The binder covers a surface of ribonuclease H from Mycenaceae where aromatic and charged side chains project from helices, flanked by largely polar loops. It is a helical minibinder of 82 residues. All structures and changes in binding described here are computed by a model, not measured.

Target sequence: MPYKLDVWTDGACRGNGKPGAVAGAGAWFSRPMQGSTRWSRQLAQYPVPTNQRAELAGVVLALELAVQRREQLDFDPFFILTIHTDSRYAIGCLRDWIEKWKYNGWYNARGLPVANRDLIEEASDMMDGIKNGGRVDSVWVRREQNVEADRLANEACDKAEQDLRESPDSDSDW

Starting binder sequence: QEEISGLEKARQIVAKFKKDYAKAKKGGKKKISDVELELFDDLQAAVESGKITYDQKNAIFDAMVDDPESDGTDEMLKSLFQ

Backbone model:
């Protein structure tokens, strides 16, 4: 019997592309992952966060948890992961454009490096791992159908903003 | 070559996108997803050259992929650049 897992992903970013931007990733699962269906994670300050980076980071968070869950399953069942996102950009990256980029060395049509290659490759590598004895599907959903993932992404942004207020410049904690 | 404003750069990018979208929709050689990628790449290059902001890029990209044939595009662009 195949193991089926559905996850809704989203990203949020405040200060989009500017110094001091904060971003968060959200993942909401159809069943508990390590005791919770709700997961969020802040993005690093570098590379400077954007909304598109956050959307990809939501997919990466979901894939990390799915890989961990699969590794815990007895009898190695056929693993089916469905990733739901309201990001046409994320779906484009991972379903439509990535094989072209792998072939051409990760340059866009203008001859410039593909944006967000690091997150796209990380997601693709995990997806390839799941496809060995499983399947990964990407499904576009409307924003109104992605409310929980959006809430989780924004909770990570709230936490990131709080952490910046409570984390003064270096050497100021003494 | 004469330097152009961020608004005029955005107009050029959107005009190209709308033309290419119309061709792809009629069964041209490019898929709609490839036309959307070119829009993303053009907007990203405009950000990297300092012509537009990331907020302007995000708003333009989302508006165009959501409603490629919108009649209100230039009014939206003007509002983003004031």

At the start, binder helix 2 lays L37 against target W97 and W101, and F40 against target Q52, Y89 and A115. Helix 3 reaches the target loops at N16, G17 and T50, and also meets R88 and Y89. Each design is made from and compared with the baseline, the best design so far.

The first design models F40Y/K57R, which appears to impair binding greatly. Binder Y40 still lies against target Q52 and Y89 but loses A115, while position 57 only grazes Q52 as either lysine or arginine. Binder E36 also comes near the like-charged target D96. The added hydroxyl may fit poorly, although the two edits cannot be separated.

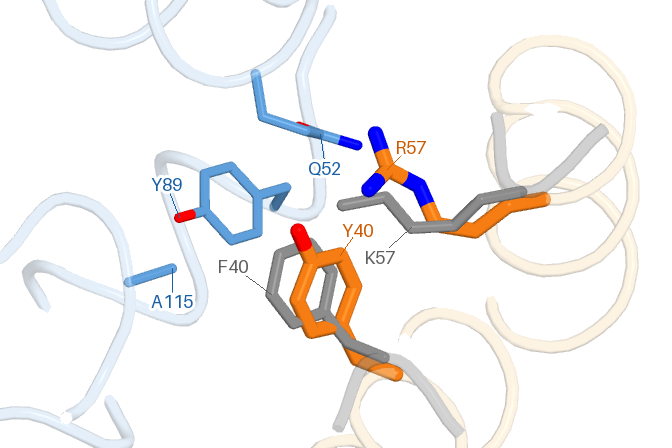
Binder edits F40Y/K57R beside target Q52, Y89 and A115, with old side chains in gray, new ones in orange and target residues in blue. Dashes in these pictures mark polar contacts in a single prediction; the text goes by what most predictions agree on, which may be fewer bonds.

The L37A/K57R design seems, in the model, to bind far less strongly than the baseline. It cannot be placed reliably on the target, so its contacts are unknown. Alanine is probably too short to cover target W97 and W101 as leucine does, but K57R, shared with the previous design, may also contribute.

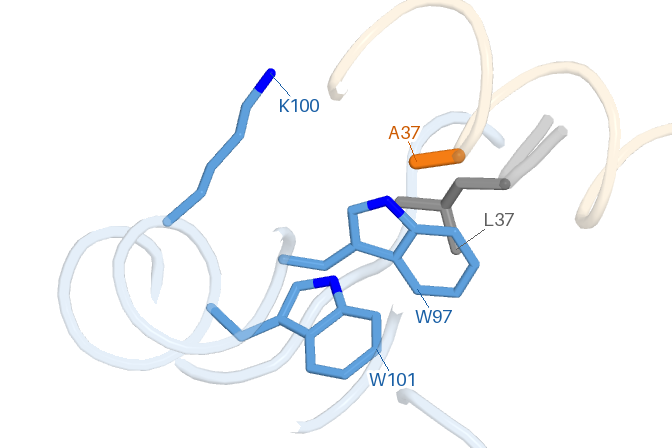
Binder edit L37A beside target W97, K100 and W101.

Should L37F/E48D be made, recognition of the target is predicted to deteriorate sharply. Again no dependable bound arrangement emerges. Binder E48 only brushes target L112 in the baseline, so suspicion falls on position 37, where a rigid ring may be too bulky beside the target tryptophans.

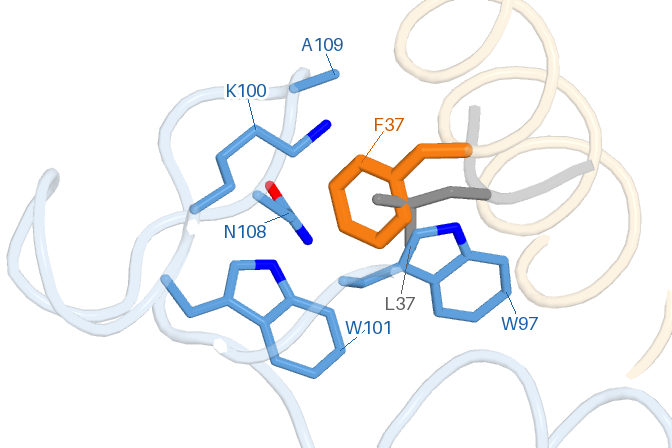
Binder edit L37F with target W97, K100, W101, N108 and A109.

D34V/D42Q is computed to be highly unfavorable for binding. Helix 2 gives up its salt bridges from D34 to target K100 and from D42 to target R110, and binder D41 and D55 lose their contacts too. Binder E48 now pairs with R110, apparently without compensating. This basic edge of the target seems to favor the original acids.

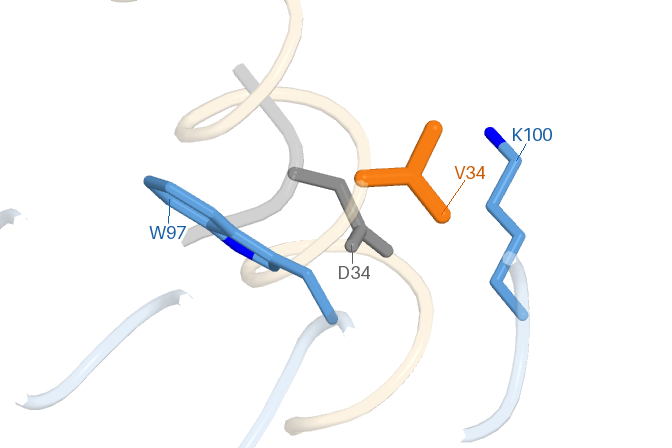
Binder edit D34V near target W97 and K100.

The Y54T/V65D design shows much poorer predicted binding. In the baseline, these helix 3 residues both touch the target, Y54 at N16, G17 and T50 and V65 at R88. Losing that packing is a plausible cause, but the new complex is too uncertain to inspect.

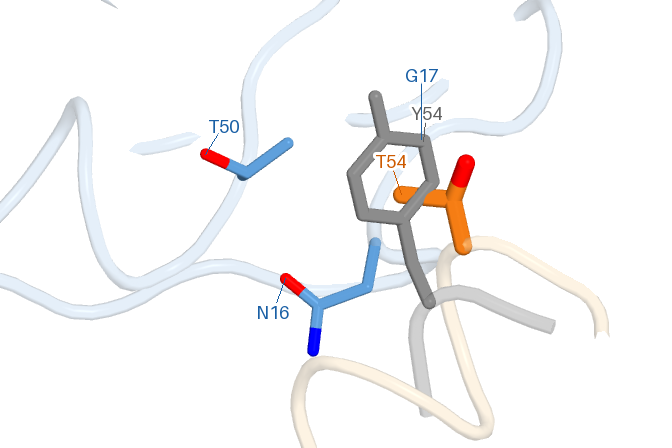
Binder edit Y54T beside target N16, G17 and T50.

For binding to the target, F40Q/G72D is predicted to be highly beneficial. Binder Q40 stays against target Y89 and forms a hydrogen bond with Q52, which phenylalanine could only rest on. Binder E36 gains a salt bridge to target R88. Loop position 72 has no persistent contact before or after, so matching an amide to this partly polar site is the likelier explanation. Both edits enter the baseline.

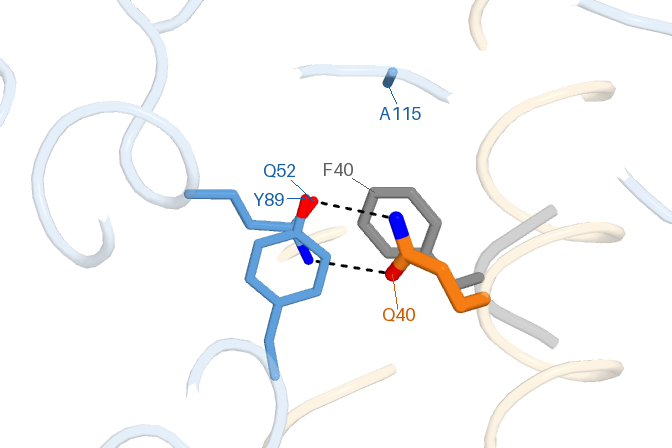
Binder edit F40Q with target Q52, Y89 and A115.

Modeled next is S33K/D66I, and it appears to weaken binding severely. On helix 2, K33 keeps serine's packing against target D96 and its backbone hydrogen bond to W97, while position 66 on helix 3 remains peripheral. These contacts explain little. The cost may be indirect, as binder E36 leaves target R88 and approaches the acidic D96.

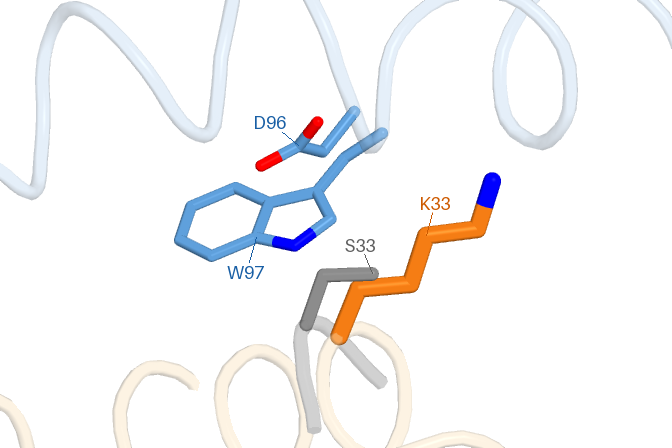
Binder edit S33K beside target D96 and W97.

It seems from the prediction that Q44F/Y54S binds much less strongly than the baseline. Binder F44 adds packing from helix 2 against target L112 and A115. S54, however, scarcely reaches target N16, G17 and T50, and the backbone hydrogen bond to N16 disappears. Together with the Y54T design, this suggests that the loops need a large side chain across them.

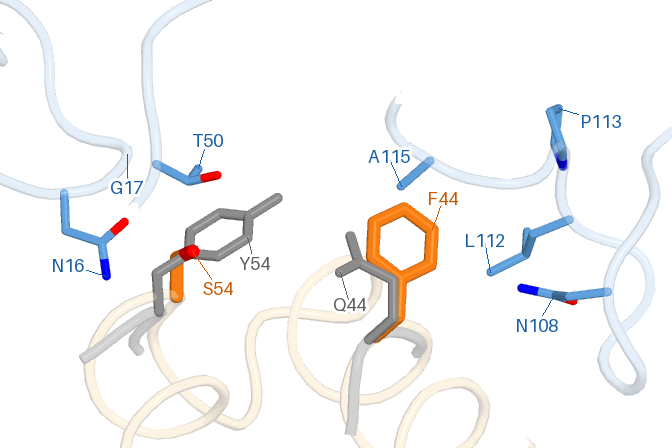
Binder edits Q44F/Y54S with target N16, G17, T50, L112 and A115.

Should L37V/E48I be made, recognition is expected to deteriorate greatly. Baseline L37 nestles against target W97, K100 and W101, and E48 is marginal. The edited binder has no trustworthy placement, but the shorter, beta-branched valine plausibly lacks leucine's reach.

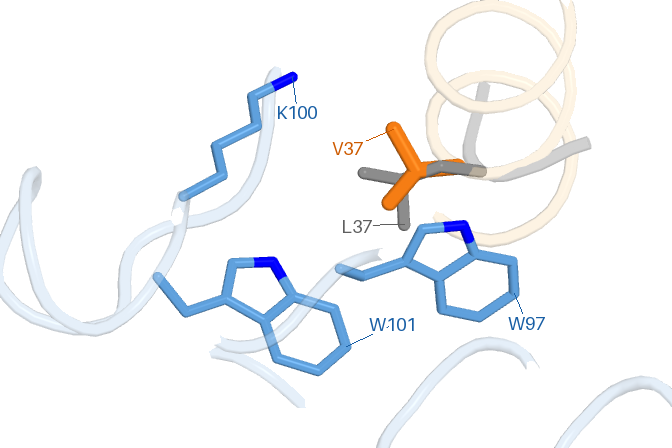
Binder edit L37V near target W97, K100 and W101.

E36I/N58D is favorable for modeled binding. Binder position 36 trades its salt bridge with target R88 for nonpolar contact with W97. On helix 3, N58 merely rests against target N51 in the baseline, whereas D58 hydrogen-bonds to N16 and N51, whose amides are natural donors to a carboxylate. Either edit could account for the gain, and both are carried forward.

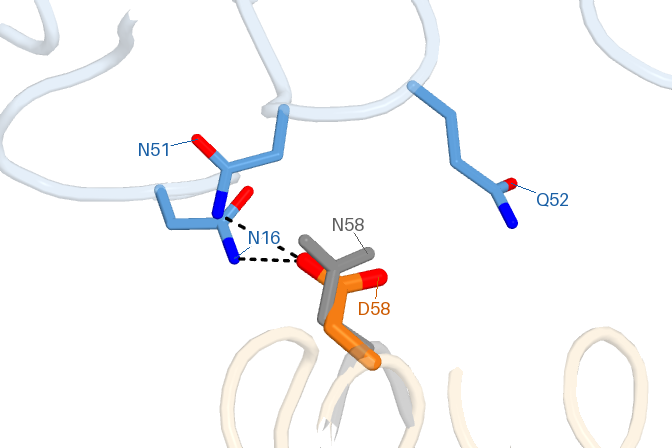
Binder edit N58D beside target N16, N51 and Q52.

The D55R/D58Q design shows poorer computed binding than this new baseline. Binder R55 loses the aspartate's hydrogen bond to target N16, and Q58 touches N51 without bonding to either asparagine. Short acidic side chains appear to suit this polar patch better.

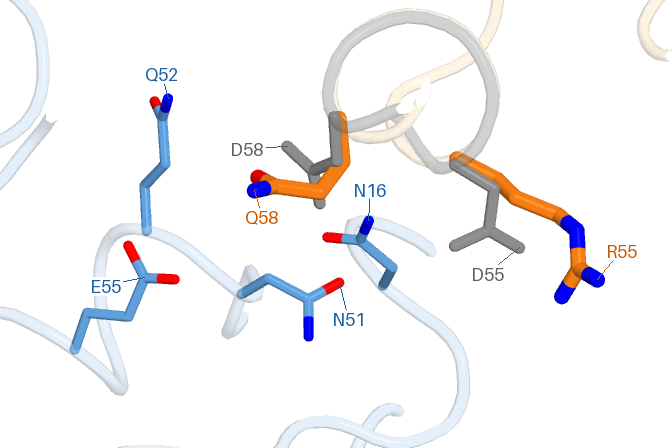
Binder edits D55R/D58Q with target N16, N51, Q52 and E55.

For predicted binding, L37V/F61M is detrimental. Binder V37 retains target W97 but loses W101, consistent with insufficient reach. On helix 3, M61 fails to maintain phenylalanine's contact with target Y89. Both edits uncover aromatic surface, and either may be responsible.

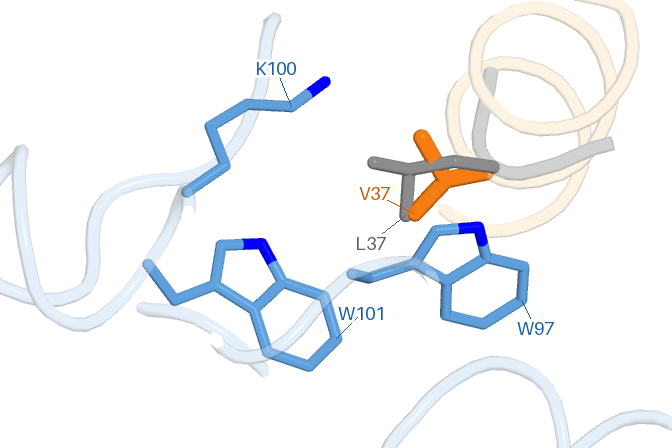
Binder edit L37V beside target W97, K100 and W101.

What is modeled here is S33A/K57L, and it appears to leave binding essentially unaffected. Binder A33 preserves the contacts with target D96 and W97, as expected when the hydrogen bond uses the backbone. L57 loses lysine's hydrogen bond to target Q52, perhaps offset as binder F61 gains target R88 and W97 and binder K9 moves away from the like-charged target R110. The baseline is retained.

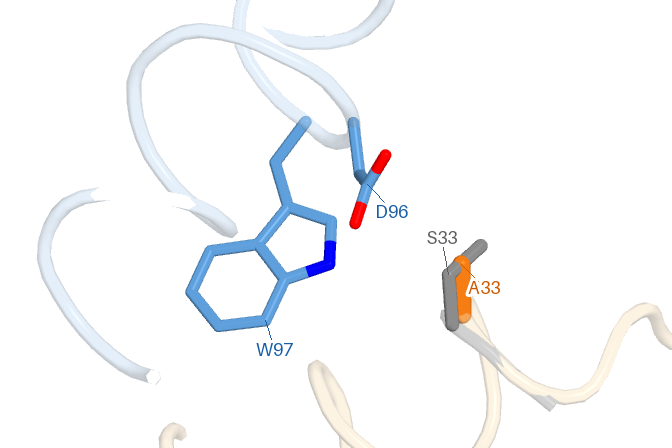
Binder edit S33A near target D96 and W97.

The Q40T/D58L design seems, by computation, to bind far less strongly than the baseline. Binder T40 still touches target Y89 and L58 touches N51, but their hydrogen bonds to Q52, N16 and N51 are gone. Threonine is probably too short and leucine has no polar group, suggesting that packing alone is insufficient here.

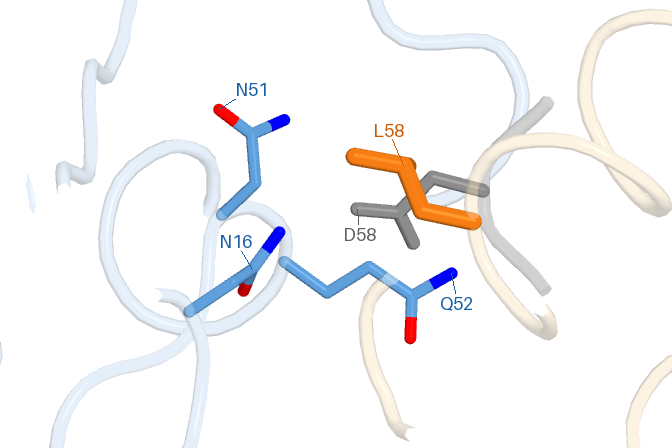
Binder edit D58L with target N16, N51 and Q52.

Should L37M/A45G be made, recognition is predicted to continue much as before. Binder M37 keeps target W97 and exchanges W101 for K100, while G45 on helix 2 loses alanine's contact with target R110. New packing by binder Q40, D41 and F61 may balance the losses. Neither edit is kept.

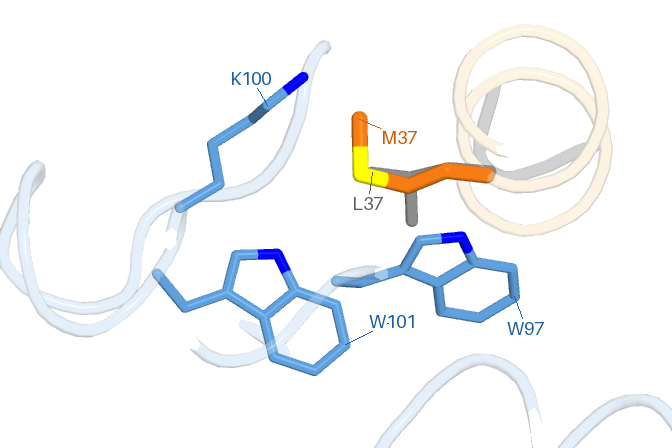
Binder edit L37M beside target W97, K100 and W101.

L37Q/K57L is roughly neutral for modeled binding. Binder Q37 loses target W101 but lies against W97 and hydrogen-bonds to K100, while L57 again gives up the bond to target Q52. Position 37 thus seems to accept a polar tip on a sufficiently long side chain. The baseline stands.

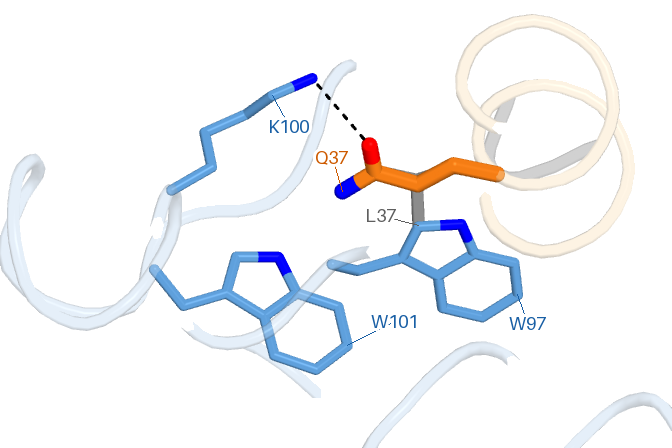
Binder edit L37Q near target W97, K100 and W101.

The L37E/K57L design shows essentially unchanged predicted binding. Binder E37 contacts both target tryptophans, adding a salt bridge to K100 and a hydrogen bond to W101. The cost of partly burying a charge, or the lost bond from binder K57 to target Q52, may cancel these gains. The edits are not adopted.

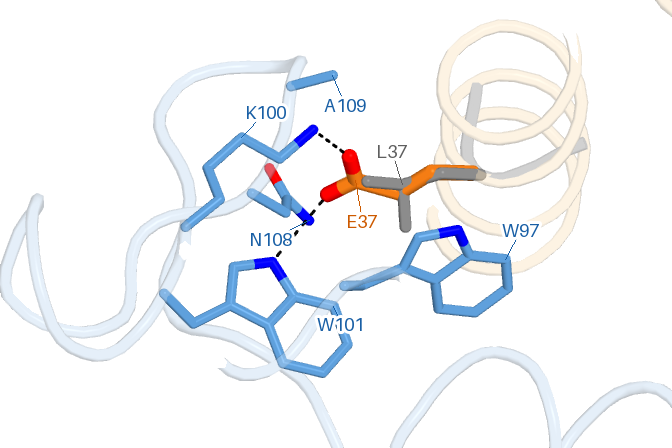
Binder edit L37E with target W97, K100, W101, N108 and A109.

For binding to the target, Q44E/D58N is computed to be detrimental. Binder E44 loosens glutamine's contact with target A115, and restoring N58 replaces the hydrogen bonds to target N16 and N51 with simple packing against N51. This again points toward aspartate at 58, although Q44E may share the cost.

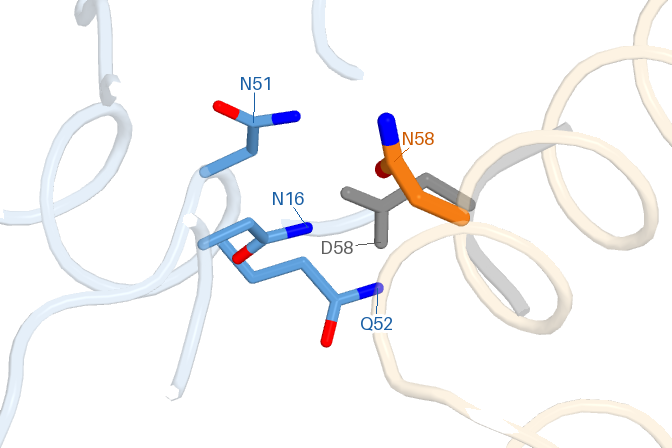
Binder edit D58N beside target N16, N51 and Q52.

The best design overall carries E36I/F40Q/N58D/G72D. It is predicted to bind far better than the starting design, and its interface is modeled with confidence.

Final binder sequence: QEEISGLEKARQIVAKFKKDYAKAKKGGKKKISDVILELQDDLQAAVESGKITYDQKDAIFDAMVDDPESDDTDEMLKSLFQ

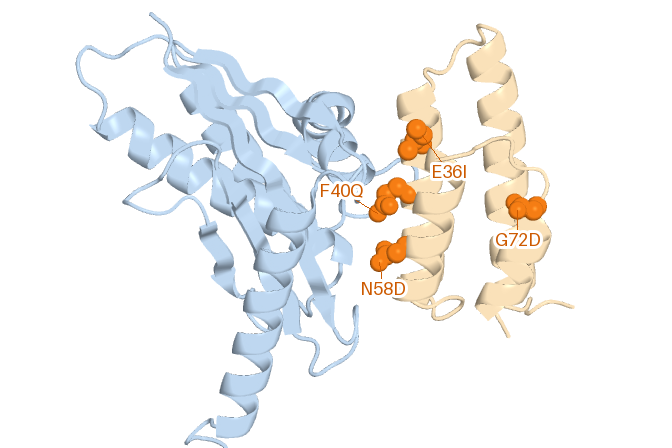
The whole final complex, with the target in pale blue, the binder in pale orange and side chains that differ from the start as orange spheres.

The predictions favor a binder that covers the target's aromatic residues while hydrogen-bonding to its amides, though the paired edits make each positional preference an inference. On helix 2, they favor glutamine at 40 to meet target Q52 and Y89, and accommodate isoleucine at 36 against W97. Position 37 needs enough reach to lie along the target tryptophans without the bulk of a ring: leucine serves, and methionine, glutamine and glutamate are tolerated. Acids at 34 and 42 complement target K100 and R110. On helix 3, the favored residues are tyrosine at 54 across target N16, G17 and T50, aspartates at 55 and 58 facing the target asparagines, and phenylalanine at 61 against target Y89.

The same predictions argue against alanine, valine or phenylalanine at binder position 37, small side chains at 54, and replacements that remove the hydrogen bonds at 40 and 58. They also disfavor neutralizing 34 and 42 together or leaving an acid near target D96. Extra contacts at the rim do not appear to make up for losing the central ones.